Target, an anti-sigma-factor antagonist from Streptomycetaceae: MTPIPPPFTVTVECGRSSACFHLAGDLDYNVGDTVVQQARRHLVDHPGLHDLRLDCAELTFCDSVGVSSLLMIHRHAGAHSVRLHLDNRPPFLQRLLDITGLQQLFTHPHIAQQAE

Starting design, a 75-residue minibinder: SNAFFDFIYDPEFFKLAQKYLVELNEAIEAGKTRKEVEALADEIIASMPEEWREPFAQGVKFLLNLYAGHFARND

Computed backbone of the complex, before any changes:
């Protein structure tokens, strides 16, 4: 009997005008809609938000449904004038975004590299 | 306006577009020239529903631009 895989999790940290969703596990059809609705609800509940960060460091898998979920979160964030950031992208995710041209949607305006 | 970004929110379009963009990327990494990749892309575009052709063609442009430096060094 194969073990049950660990569940996909989201842990939320709130700042004054920003929020960070720490994503862990496999982002796929099983969880994509739930993550989208959680992000949508957070945007509605926090109208003073300027930035929503998705920390992707612990993502282990992301298929086309997973990327579609990220796109839907981007759409909802845009509708609320919130900038969506994909932080700490694993190489597999960065490559997928590069190949599909989607990295443009997740702009990271670099405040000039902090010398201090 | 950019038709690709208008259509990426359609899950059926994006699933197909992603599949083909990954295949084209594999062809580039296997050593195909820009011209050979463009020919492959043209075949794929011709196989698509009419309404998806222009959006997908713009996705192909993004991929080719990603590799512009590579093609310049290797073609």

The site is mostly helical. One stretch of the target presents V67, L71 and M72 among the polar S64, S68 and R75. Another presents L96, I99, T100, L102 and L105, along with R95, D98, Q104 and the loop residue G101. The binder meets them with helices 1, 2 and 4 and the loop after helix 1. All structures and outcomes here are computed, and none comes from a binding experiment. Each round modifies the incumbent, the best design so far, and is compared with it.

Round 1 is I8→M/L63→M. The binder's I8, in helix 1, rests against target L71, L102 and L105, while its L63, in helix 4, lies on target I99. Predicted binding is much weaker, and the pair is dropped. No reliable pose emerges. Methionine is hydrophobic too, so the loss may reflect shape or extra flexibility, at either position.

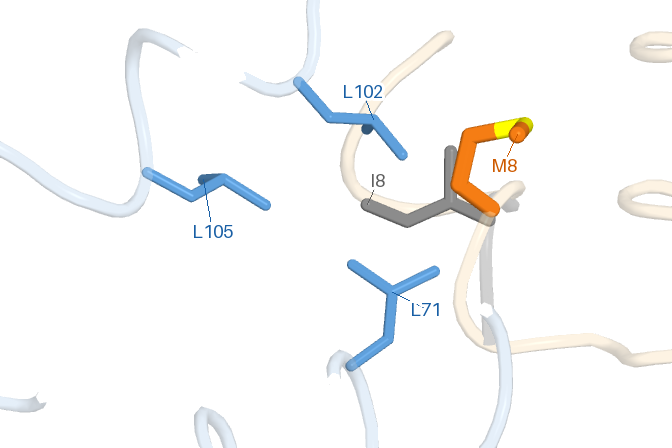
I8→M laid onto the earlier pose by target L71, L102 and L105, with the old side chain gray, the new one orange and target residues blue. Dashes in these pictures mark polar contacts in a single prediction; only those that persist from model to model count as bonds in the text.

Round 2 tries F5→Y/I8→Y/K15→T. Binder F5 sits on target Q104 and L105, I8 is in its leucine patch, and K15 in helix 2 has no lasting contact. The variant is predicted to bind more weakly and is set aside. Its placement is uncertain. Tyrosine may bring too much bulk or polarity to the leucines, but the changes cannot be separated.

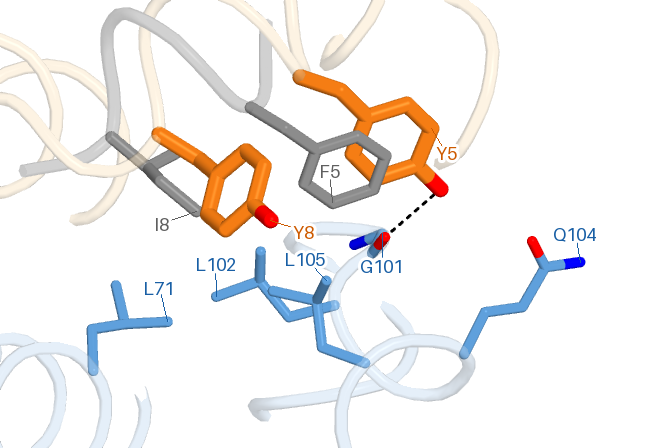
I8→Y and F5→Y with target L71, G101, L102, Q104 and L105.

Round 3 changes helix 2 with F14→M/N25→D. Binder F14 covers target V67, L71 and L102, and N25 leans on I99. Predicted binding is stronger, making this the new incumbent. D25 keeps I99 and adds a salt bridge to target R95. M14 only grazes V67, S68, L71 and L102, and binder Q18 loses T100. The new charge pair is a plausible source of the gain, though neither change is tested alone.

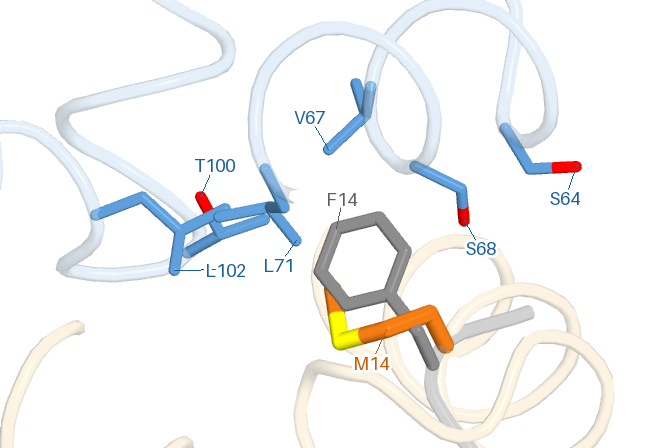
F14→M with target S64, V67, S68, L71, T100 and L102.

In round 4, F5→K/K15→H replaces the binder's ring on target Q104 and L105 and a lysine that now brushes S64. Modelled binding weakens, so the incumbent stays. H15 hydrogen-bonds to S64, but K5 hardly reaches the ring's former partners. An exposed hydrogen bond competes with water, and probably cannot repay the lost hydrophobic packing.

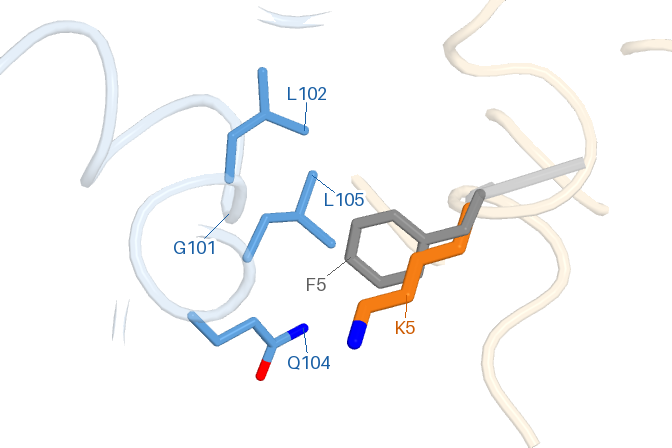
F5→K with target G101, L102, Q104 and L105.

Round 5 combines I8→S/L63→E/L66→V. In the incumbent these binder residues touch target L71, I99 and D98, respectively. Predicted binding is far weaker, and nothing is kept. The binder adopts a different pose, with S8 out of regular contact and E63 forming a salt bridge to target R75. V66 lies against D33, V36, S68 and M72, with a hydrogen bond between its backbone and that of D33. Removing hydrophobic anchors likely undoes the original fit, and new contacts elsewhere need not compensate.

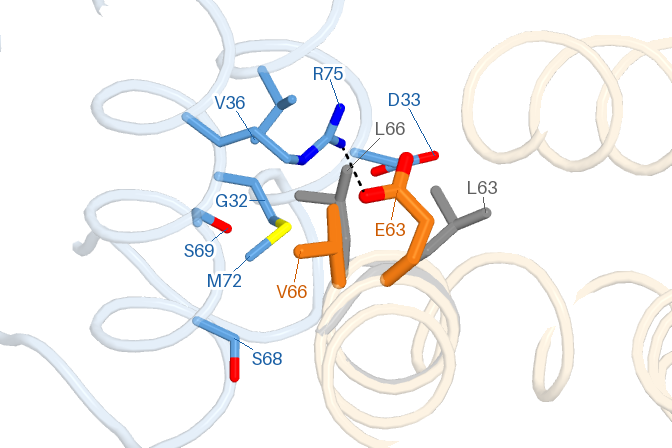
L66→V and L63→E, with the old binder laid onto the variant's pose, by target G32, D33, V36, S68, S69, M72 and R75.

Round 6 is L63→R alone, at the binder leucine that meets target I99. The result is much weaker predicted binding, and leucine stays. The complex has no dependable pose. Target D98 is nearby, but a long, charged side chain seems a poor substitute for compact packing against isoleucine.

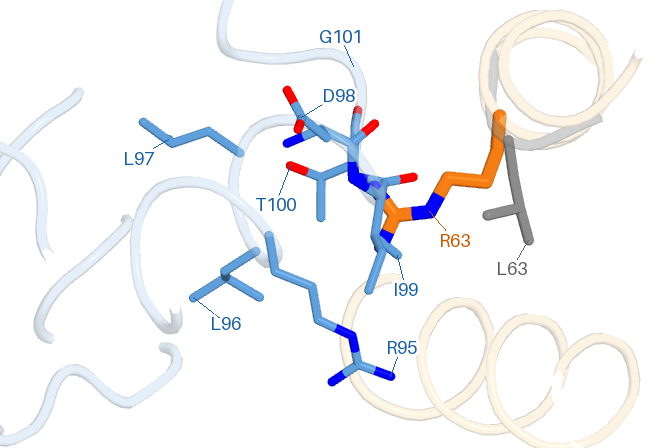
L63→R laid onto the earlier pose by target residues R95 through G101.

Round 7 tests P11→K near the start of binder helix 2, where the proline only skims target S68. Predicted binding falls sharply and the change is discarded. No clear pose is found, and so light a contact does not explain the loss. Proline restricts the backbone and often suits a helix's first turn, so it may hold the neighboring loop in shape.

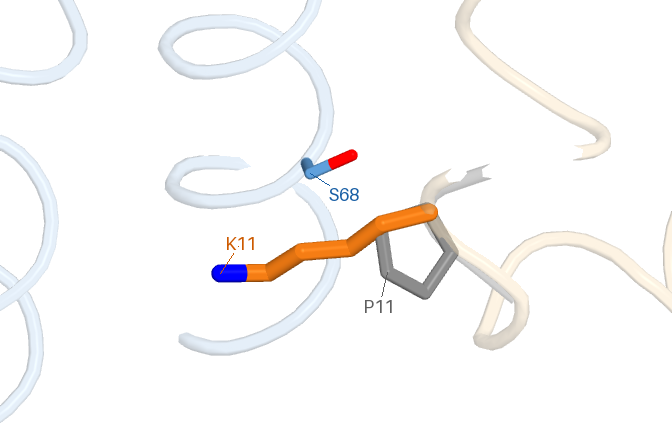
P11→K laid onto the earlier pose by target S68.

Round 8 makes L21→Y, where binder helix 2 rests on target T100. Binding is predicted to be weaker, so L21 remains. The tyrosine still touches T100, and binder L66 even gains I99. The contacts do not account for the result, though the larger ring may fit less comfortably.

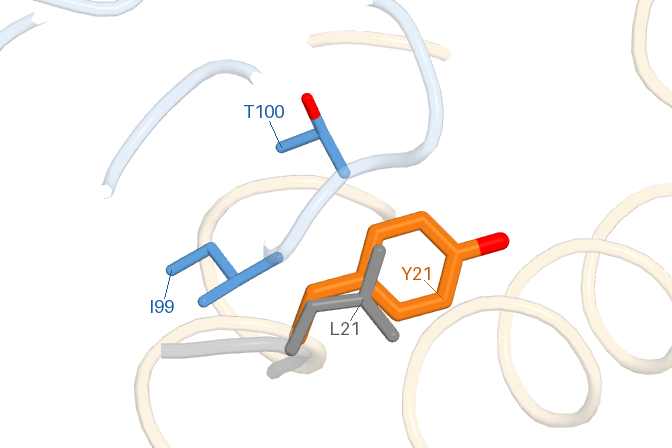
L21→Y with target I99 and T100.

Round 9 turns to the binder's loop with Y9→D. The tyrosine lies against target L71 and R75. Predicted binding is far weaker and the aspartate is rejected. The variant cannot be placed with confidence. Although aspartate could in principle pair with R75, it lacks the broad face that probably covers the leucine and the arginine's long side chain.

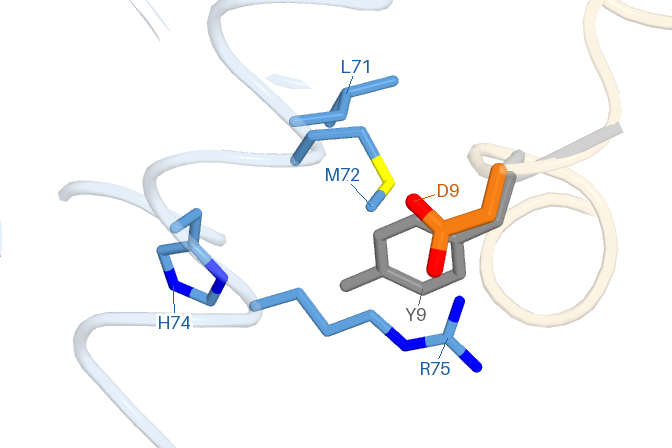
Y9→D laid onto the earlier pose by target L71, M72, H74 and R75.

Round 10 puts Y9→W at the same contact with target L71 and R75. Here too modelled binding is much weaker, again without a trustworthy pose, and tyrosine stays. Being aromatic is evidently not enough, and the fused rings may be too large for this spot.

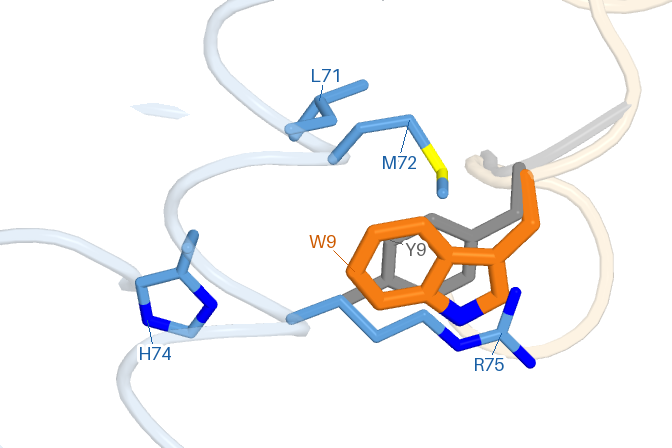
Y9→W laid onto the earlier pose by target L71, M72, H74 and R75.

Round 11 is L66→M, where binder helix 4 touches target D98. Predicted binding strengthens, and this becomes the incumbent. M66 keeps the same partner, while binder F62 loses target G101. No added contact explains the gain, but an unbranched side chain may settle more easily along D98.

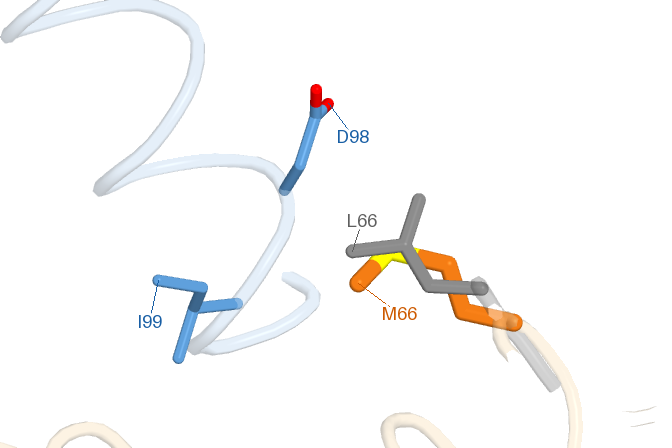
L66→M with target D98 and I99.

Round 12 tries F62→N in the same helix, whose phenylalanine now makes only glancing contact with target Q104. The computed binding is stronger, so N62 is carried forward. It has no persistent target contact. Perhaps the ring was poorly buried, and a small polar residue better suits the edge of the interface.

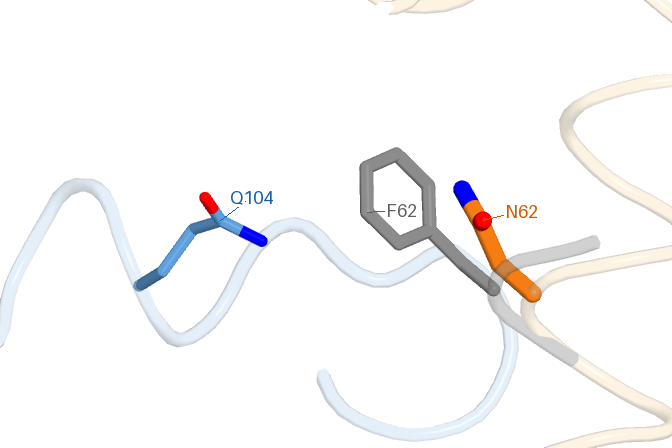
F62→N with target Q104.

Round 13 pairs Q18→R/L63→K. Binder Q18 touches target S64 and L96, and L63 still sits on I99. Predicted binding drops steeply and the incumbent stands. No pose is well defined. Both changes put positive charge beside hydrophobic surface. Lysine at 63 might suffice to cause the loss, as arginine did, so R18 cannot be judged separately.

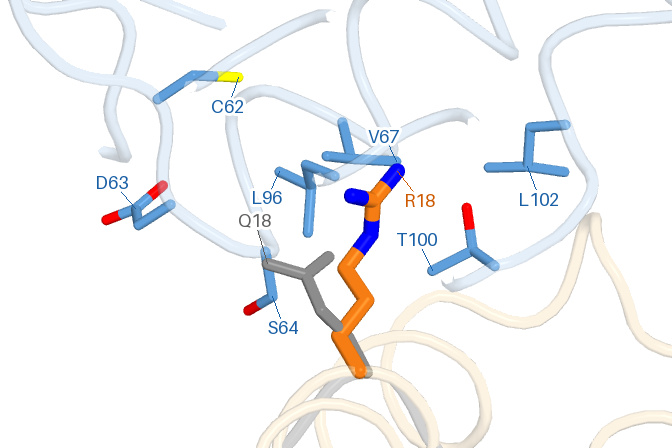
Q18→R laid onto the earlier pose by target C62, D63, S64, V67, L96, T100 and L102.

Round 14 brings Q18→M/V22→Y/Q58→E. Binder Q18 meets target S64 and L96, V22 just reaches L96 and I99, and Q58 has no steady partner. Stronger predicted binding makes this the incumbent. M18 keeps the glutamine's partners and adds V67, while Y22 lies across R95, L96 and I99. E58 stays out of contact, and binder K15 loses S64. Fuller coverage of the hydrophobic surface around L96 is a likely reason, although the credit belongs to the set.

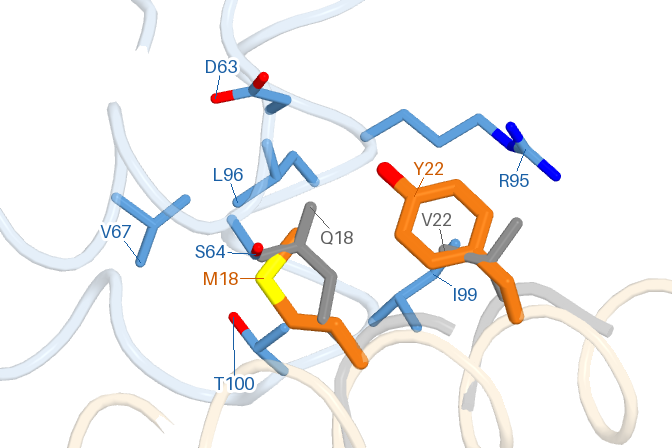
Q18→M and V22→Y with target D63, S64, V67, R95, L96, I99 and T100.

Round 15, Y9→F/Y22→F, removes the hydroxyls from the binder's rings on target L71 and R75 and on R95, L96 and I99. Predicted binding is essentially unchanged, and the incumbent keeps its tyrosines. F9 adds M72, while F22 lets go of R95. Binder N62 gains a hydrogen bond to the backbone of D98, and M66 gains I99. The rings appear to matter more than the hydroxyls, though opposing effects could be cancelling.

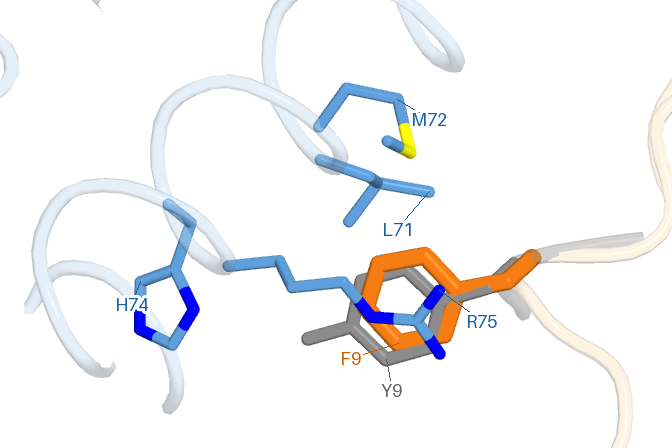
Y9→F with target L71, M72, H74 and R75.

Round 16 is F5→Y/M18→E. Binder F5 now contacts target L102, Q104 and L105, and M18 contacts S64, V67 and L96. The variant's predicted binding is far weaker, and it is not kept. Y5 hydrogen-bonds to the backbone of G101 but retains only L102 of its packing partners, and E18 retains only L96. Binder Y9 picks up M72. Lost packing probably dominates, and glutamate may also be costly beside hydrophobic residues and the nearby target D63.

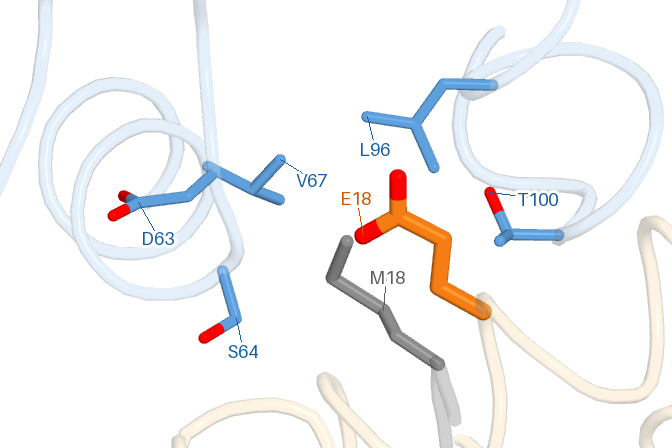
M18→E with target D63, S64, V67, L96 and T100.

The best design overall comes from round 14 and carries F14→M/Q18→M/V22→Y/N25→D/Q58→E/F62→N/L66→M. It has a confidently modelled interface and much stronger predicted binding than the start.

Final design: SNAFFDFIYDPEFMKLAMKYLYELDEAIEAGKTRKEVEALADEIIASMPEEWREPFAEGVKNLLNMYAGHFARND

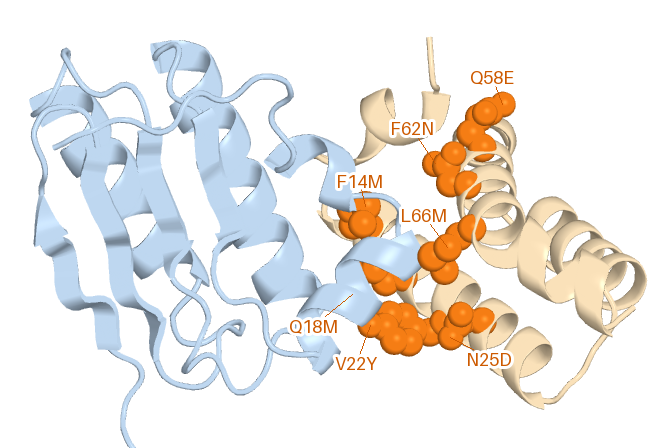
The whole final complex, with the target pale blue, the binder pale orange and side chains that differ from the start as orange spheres.

For this target, the predictions favor well-fitted hydrophobic side chains across the site. Binder F5 and I8 cover the target's L71, L102 and L105, and position 9 wants a single aromatic ring, tyrosine or probably phenylalanine, against L71 and R75. On helix 2, the favored combination is methionine at 18 over V67 and L96, leucine at 21 on T100, a ring at 22 over L96 and I99, and aspartate at 25 facing R95. Helix 4 does best with leucine at 63 on I99, methionine at 66 along D98 and a small polar residue at 62. Proline at 11 is worth keeping despite its light contact.

The predictions argue against charge at 9 or 63 and against larger side chains at 9 or 21. Less directly, since these changes come in combinations, they also disfavor charge at 5 or 18, replacing I8, and trading hydrophobic packing for a lone hydrogen bond.